# Side-chain replacements in a peroxiredoxin minibinder

The target was a bacterial peroxiredoxin.

Target sequence: MAKKLIIIMVNTDPRNGEELGAPFFQATVAAAMDYEVDVVCTATSGQLMKKGFAEKLVVKPGSPKTVYDFIKDAHEAGAKFYCCSPNLDLFDMTADDLIPECEGIVGGAKVMEDIMEDDDVRVLTY

Starting minibinder: GILEEFLEDSEFRRAVRDVVRIHRRGKAKNLRALARALLYWAAYYAGGDEEDVEEAVDELEEELQQ

Structure prediction before any mutation:
Amino acid sequence: MAKKLIIIMVNTDPRNGEELGAPFFQATVAAAMDYEVDVVCTATSGQLMKKGFAEKLVVKPGSPKTVYDFIKDAHEAGAKFYCCSPNLDLFDMTADDLIPECEGIVGGAKVMEDIMEDDDVRVLTY
Amino acid sequence: GILEEFLEDSEFRRAVRDVVRIHRRGKAKNLRALARALLYWAAYYAGGDEEDVEEAVDELEEELQQ
Repeated sequence: MAKKLIIIMVNTDPRNGEELGAPFFQATVAAAMDYEVDVVCTATSGQLMKKGFAEKLVVKPGSPKTVYDFIKDAHEAGAKFYCCSPNLDLFDMTADDLIPECEGIVGGAKVMEDIMEDDDVRVLTY
Repeated sequence: GILEEFLEDSEFRRAVRDVVRIHRRGKAKNLRALARALLYWAAYYAGGDEEDVEEAVDELEEELQQ
């Protein structure tokens, strides 16, 4: 039985709010069920780890709950968030720009090692 | 209470059953976070707001007390 879920966020357009709800829902549920959960924000989704970005977004127009609120919910449930290292250059970010819920920066080699060297890992991509 | 009002909705009823099942299997490390996550969208589409979700979560936790 898998003990760890890795969610890879790829090419998620923040303006398409419905796409942003599912990954954080899955992260929260899995973490709440005592599975290890890593959320790796890559490509355009790396902006979600930048201070000030996700708090201005909603999943559904008119909802009082922001995307940052969903990130906080997932983190409170135990999910660990990472920003992919190329995103820092792509979006002119430094490590100081990352939200406090972000565990850190990760490279593609580390992610691939986690996926390929551990039989107890499952992967979802968004 | 609020649970009974929303249980008329089939998707909300399914979400509640999932919370209860996971809890009784001993797989809900954080029962409140699990319930909030599973009930939020079901309640929202059934016409509830965030206060209704929090109240439903409170009621469900009380019912699952032993």

All structures and binding outcomes described here were computed, and none was measured.

## Helix 4 and the loop before helix 3

The first candidate changed binder glutamate 50 to arginine. Glu50, in helix 4, had made no lasting contact with the target. Predicted affinity increased, and this became the working design. Arg50 formed a salt bridge with target Asp69 and a hydrogen bond to the backbone of target Pro64. Reversing the charge probably turned an unfavorable neighbor of the aspartate into a partner.

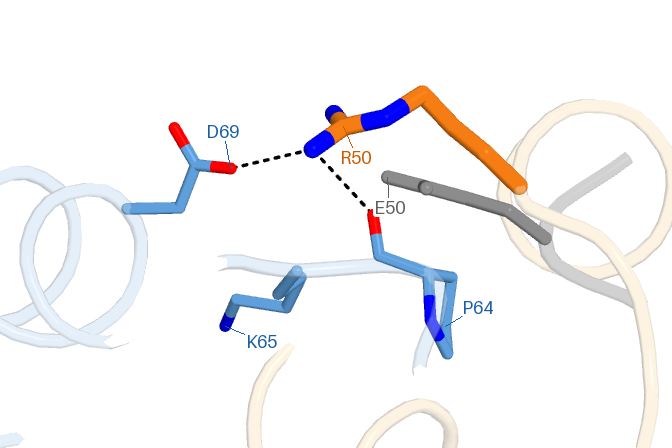
Glutamate 50 to arginine beside target Pro64, Lys65 and Asp69, with the old side chain gray, the new one orange and target residues blue. These views use one predicted model apiece and draw its polar contacts as dashes; the text follows the consensus of the predictions, so the two can differ.

The next candidate combined asparagine 30 to valine with tyrosine 44 to glutamine. Loop residue Asn30 had shared a backbone hydrogen bond with target Ala32, while Tyr44, in helix 3, lay against target Val59 and Lys60 and made a backbone hydrogen bond to the latter. Predicted affinity fell sharply. No reliable binding arrangement emerged, and neither replacement could be singled out.

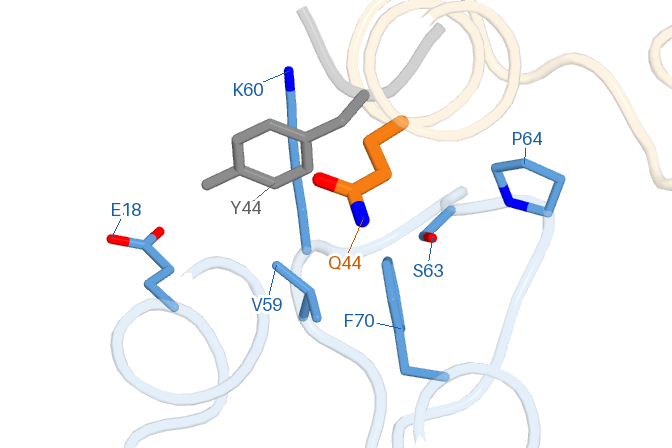
Tyrosine 44 to glutamine, laid onto the earlier design's pose, near target Val59, Lys60 and Phe70.

Lysine 29 to asparagine was paired with leucine 34 to isoleucine. Lys29, in the loop, had a backbone hydrogen bond to target Ala32 and a salt bridge to target Asp34; Leu34, in helix 3, touched the same alanine. The pair was predicted to be harmful. Ile34 additionally reached target Val29, and Asn29 kept the backbone bond but lost the salt bridge, a plausible though unisolated cause.

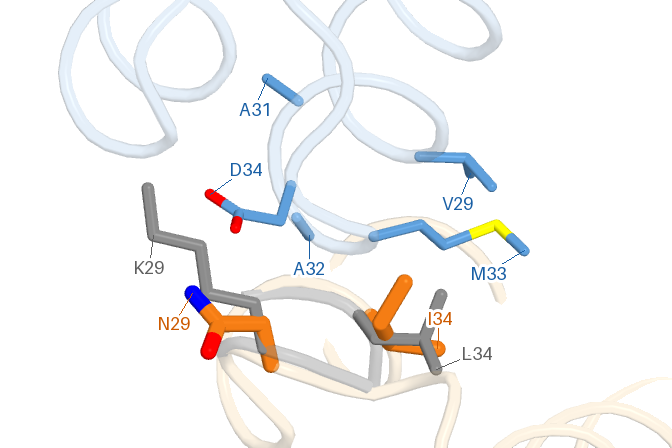
Lysine 29 to asparagine and leucine 34 to isoleucine near target Val29, Ala32 and Asp34.

## Helix 3 and its flanking positions

Binder leucine 38, which rested against target Phe25, was changed to tyrosine. A large increase in predicted affinity followed, and Tyr38 joined the working design. Its ring contacted both Phe25 and Val29 of the target, probably covering this hydrophobic helix surface more fully than leucine had.

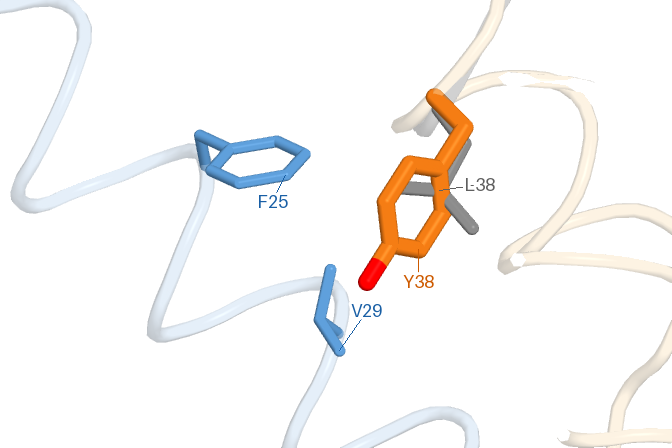
Leucine 38 to tyrosine beside target Phe25 and Val29.

Glycine 48 to tyrosine altered the loop after helix 3, where the glycine only grazed target Pro64. The replacement was predicted to be very harmful. Tyrosine came no more firmly into contact, so the interface offered no explanation. The loop may have needed a backbone conformation that glycine adopts most easily.

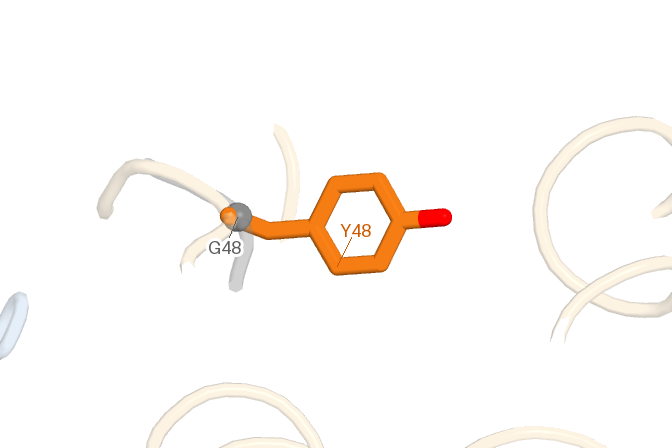
Glycine 48 to tyrosine, with no target residue close enough to be drawn.

Another candidate changed alanine 37 to serine, where the binder's methyl group had met target Phe25 and Thr28. Predicted affinity decreased greatly. Serine retained both neighbors, but its hydroxyl may have been costly to bury there, and serine also supports helices less well than alanine.

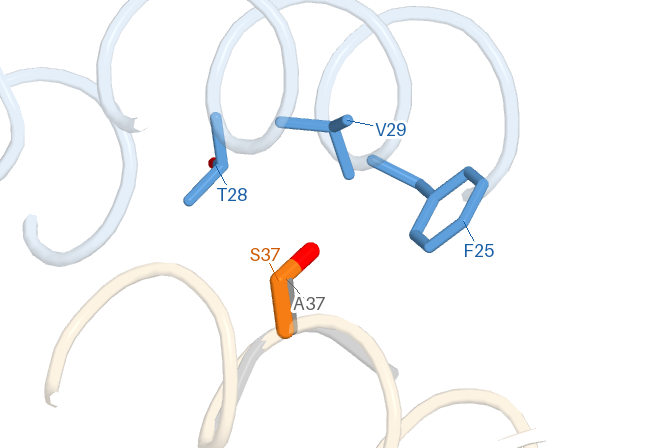
Alanine 37 to serine near target Phe25, Thr28 and Val29.

Leucine 34 to tryptophan enlarged a binder side chain that now sat against target Val29 and Ala32. Predicted affinity dropped steeply. The complex had no dependable modelled arrangement, suggesting that the indole ring was too bulky for this spot.

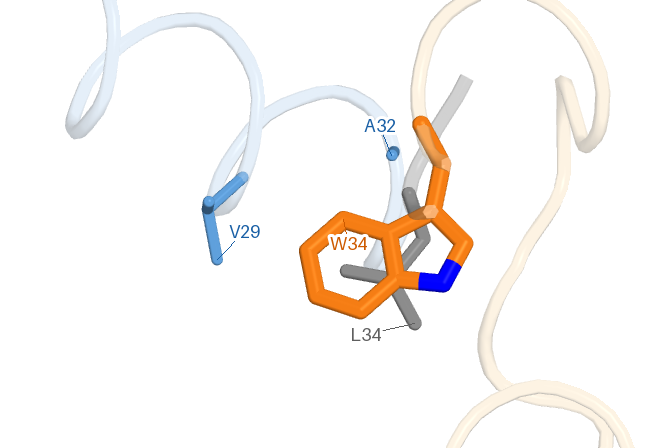
Leucine 34 to tryptophan beside target Val29 and Ala32.

Binder arginine 50, bonded to target Asp69 and the Pro64 backbone, was next changed to isoleucine. This was predicted to be harmful. Ile50 leaned against the proline but could form neither polar interaction, and nonpolar contact apparently did not compensate.

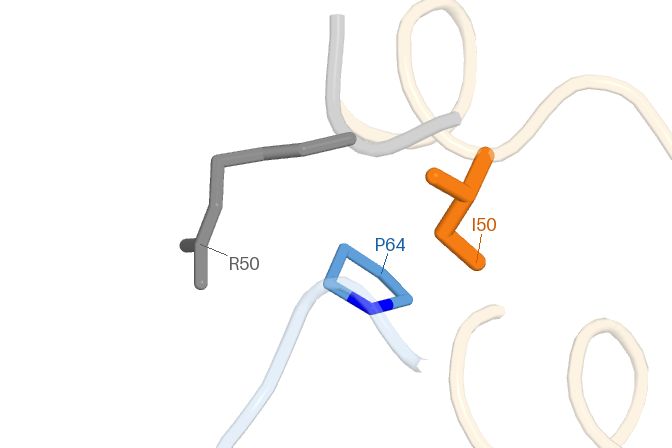
Arginine 50 to isoleucine beside target Pro64, with the old binder laid onto the new pose.

## The interface around target Pro64 and Lys65

Alanine 33 to asparagine accompanied tyrosine 40 to glutamate, both in binder helix 3. Ala33 had brushed target Thr28, Ala32 and Ala77, and Tyr40 had covered target Pro64 and Lys65. Together they caused a large decrease in predicted affinity. Asn33 touched Ala77, while Glu40 paired with Lys65 but approached the like charge of target Asp73. Binder Arg36 also lost its salt bridge to Asp73. Repulsion and loss of the ring may have contributed, although the replacements were not tested separately.

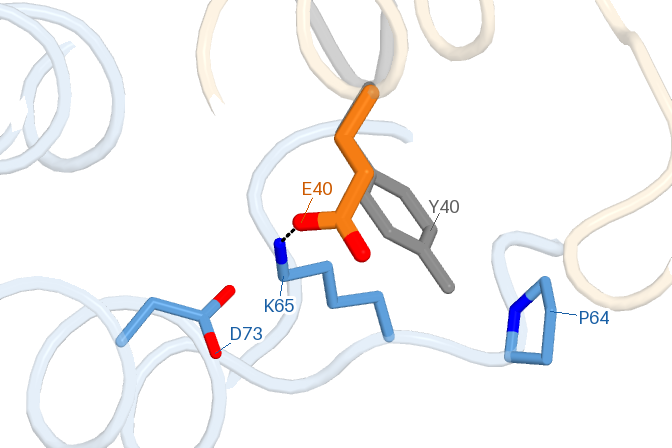
Tyrosine 40 to glutamate near target Pro64, Lys65 and Asp73.

Binder alanine 43, in only glancing contact with target Pro64, was changed to leucine. The prediction was of substantial harm. Leu43 settled against the proline while binder Tyr40 lost it, so the larger side chain may have displaced a more useful contact.

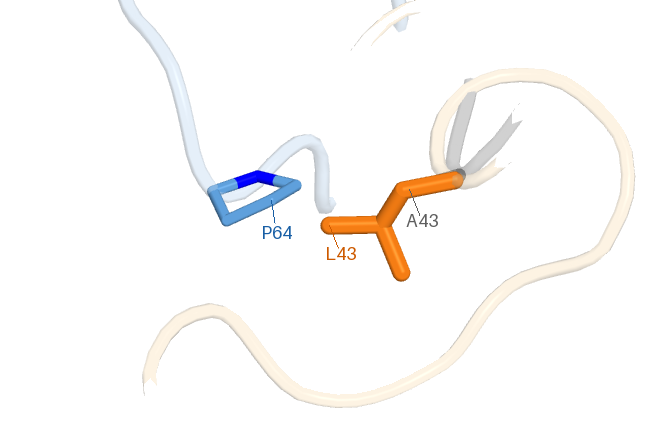
Alanine 43 to leucine beside target Pro64.

Tyrosine 40 to alanine removed the binder ring lying over target Pro64 and Lys65. Predicted affinity decreased markedly. Ala40 reached only the lysine, and binder Arg36 switched its salt bridge from target Asp73 to Glu76. This site probably needed a broad side chain.

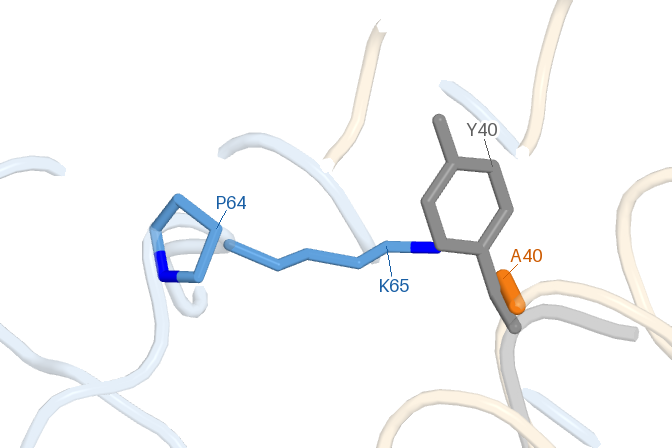
Tyrosine 40 to alanine near target Pro64 and Lys65.

## The loops and the face of helix 3

Loop residue lysine 27 of the binder, which lay along target Met33, was changed to alanine. Predicted affinity decreased. Ala27 merely skimmed target Ala32 and Met33, suggesting that the hydrocarbon stretch of lysine had supplied useful packing.

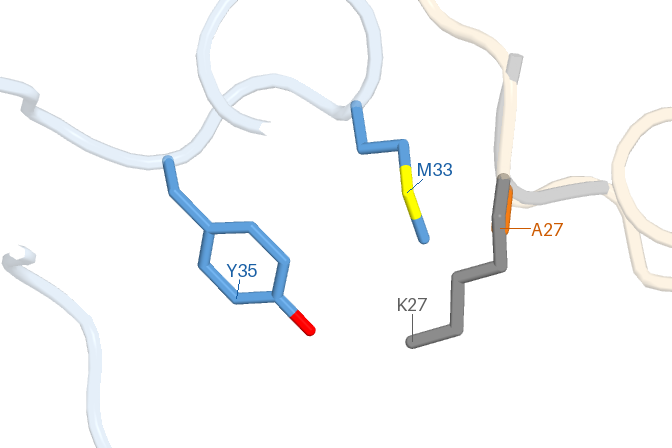
Lysine 27 to alanine near target Met33 and Tyr35.

Tyrosine 44 to leucine revisited the binder residue that contacted target Val59 and Lys60 and made a backbone hydrogen bond to the lysine. The replacement was predicted to be helpful and was carried forward. Leu44 lost that bond but met target Val59 and Phe70, while binder Tyr45 took up contact with Lys60. A compact, branched side chain seemed to fit this hydrophobic recess better.

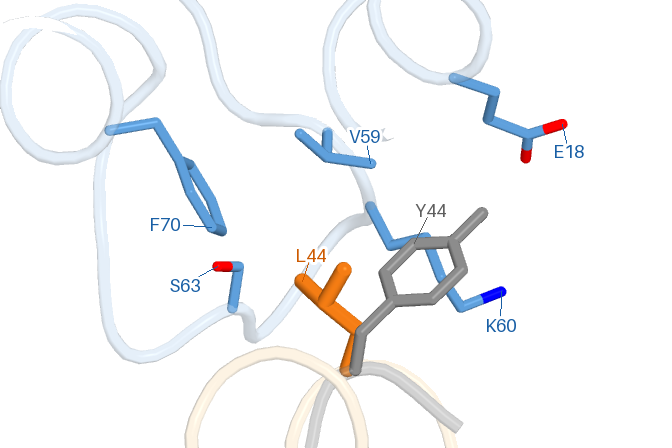
Tyrosine 44 to leucine near target Val59, Lys60 and Phe70.

Binder asparagine 30, which touched target Ala32 and shared a backbone hydrogen bond with it, was changed to methionine. Predicted affinity was greatly reduced. As with the earlier candidate carrying valine here, no trustworthy arrangement was found. Methionine has the same backbone atoms, so asparagine probably mattered by shaping the loop that presented them.

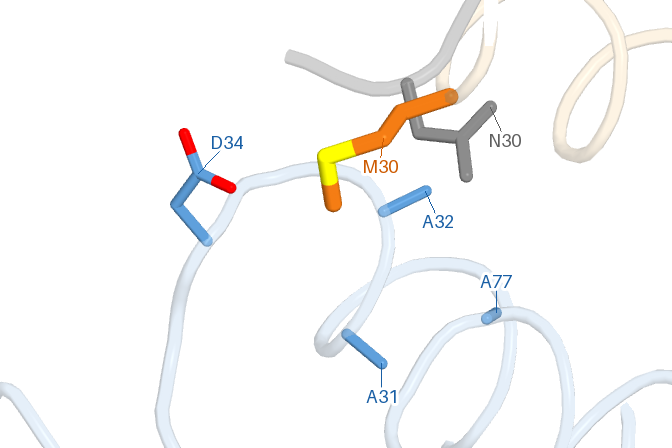
Asparagine 30 to methionine near target Ala31, Ala32, Asp34 and Ala77.

Aspartate 49 to arginine reversed the charge of a binder loop residue that scarcely reached target Pro64. It was predicted to be harmless but brought no clear gain, and the working design kept Asp49. Arginine remained equally peripheral, apparently with no charged partner to engage.

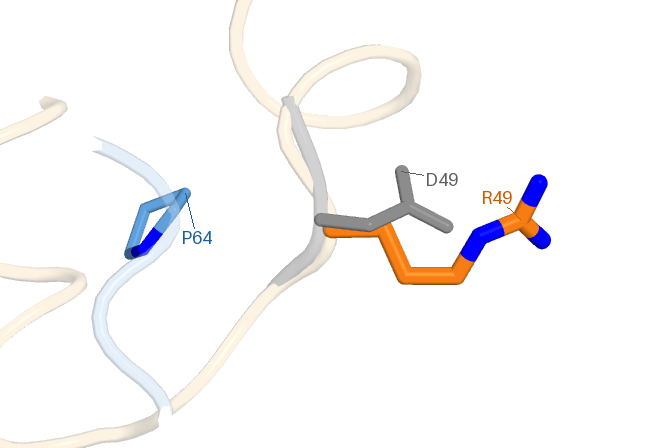
Aspartate 49 to arginine beside target Pro64.

Lysine 27 to glutamate was combined with arginine 50 to phenylalanine. The binder's lysine had contacted target Met33, and its arginine target Pro64 and Asp69. Predicted affinity went down. Glu27 still met the methionine, whereas Phe50 made no persistent contact. Losing the arginine's bonds was a likely cause, consistent with the isoleucine result, but a contribution from Glu27 could not be excluded.

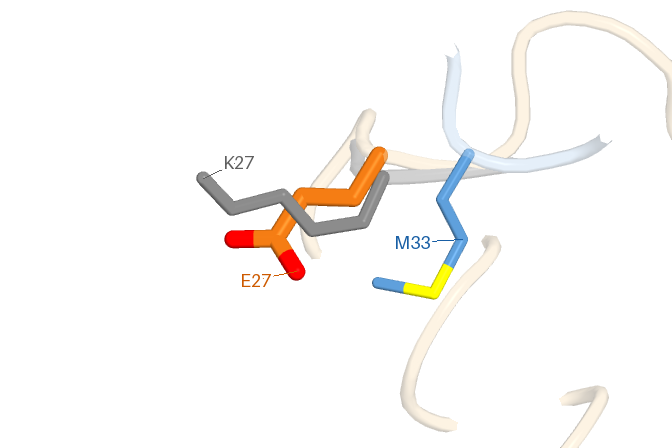
Lysine 27 to glutamate beside target Met33.

Alanine 37 to isoleucine came together with tyrosine 40 to tryptophan. Binder Ala37 had faced target Phe25 and Thr28, and Tyr40 target Pro64 and Lys65. Predicted affinity increased, and both entered the working design. Each new side chain kept those neighbors and also reached target Phe70, as did binder Trp41, while binder Tyr45 gained a hydrogen bond to target Glu18. Fuller burial of Phe70 may explain the gain, which could not be assigned to either replacement alone.

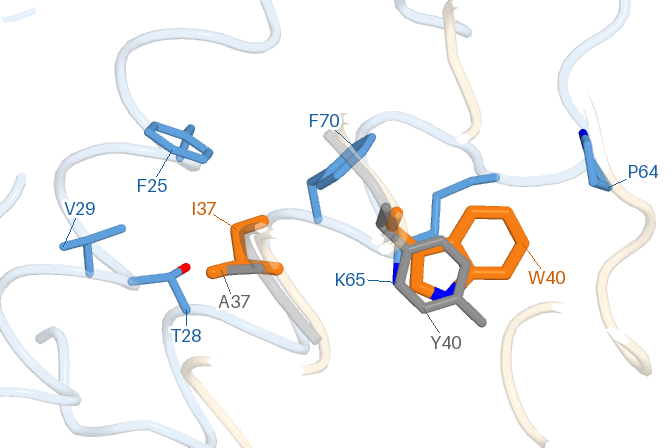
Alanine 37 to isoleucine and tyrosine 40 to tryptophan near target Phe25, Thr28, Pro64, Lys65 and Phe70.

Leucine 44 to tyrosine restored the starting residue where the binder now contacted target Val59, Lys60 and Phe70. The reversal was predicted to be strongly harmful. Tyr44 missed Phe70, and the hydrogen bonds from binder Tyr45 to target Glu18 and binder Arg50 to target Pro64 disappeared. The ring may have been harder to accommodate beside the enlarged side chains.

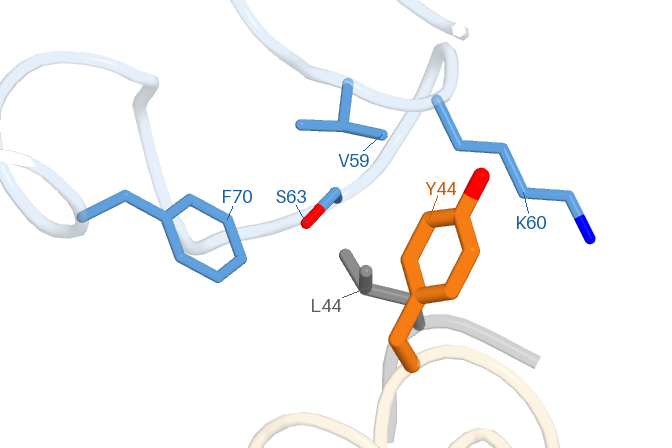
Leucine 44 to tyrosine near target Val59, Lys60 and Phe70.

## The complete interface

The best design carried Ile37, Tyr38, Trp40, Leu44 and Arg50. Its predicted affinity was far higher than that of the starting minibinder, and its interface was modelled with confidence.

Final sequence: GILEEFLEDSEFRRAVRDVVRIHRRGKAKNLRALARIYLWWAALYAGGDREDVEEAVDELEEELQQ

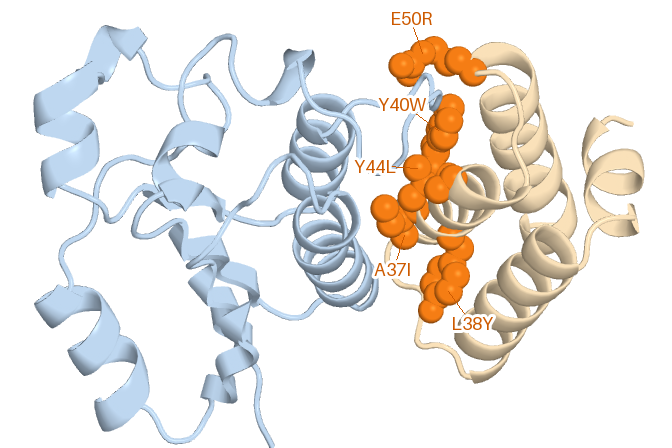
The final complex, with the target pale blue, the binder pale orange and side chains that differ from the start as orange spheres.

The predictions favored a hydrophobic face on binder helix 3, with size matched to each site. Tyr38 suited target Phe25 and Val29, and Leu34 suited target Val29 and Ala32. Binder Ile37, Trp40, Trp41 and Leu44 gathered around target Phe70, with a large aromatic at position 40 also covering target Pro64 and Lys65.

At the edges, they favored binder Arg50 opposite target Asp69, a long side chain at 27 against target Met33, and Asn30 in the loop bonded to target Ala32. Keeping binder Lys29 near target Asp34 also looked prudent, on less direct evidence.

They disfavored added bulk at binder positions 34, 43 and 48, serine at 37, alanine at 40, a return to tyrosine at 44, and nonpolar substitutes at 30 or 50. Glutamate at 40 was suspect, though it appeared only alongside another replacement.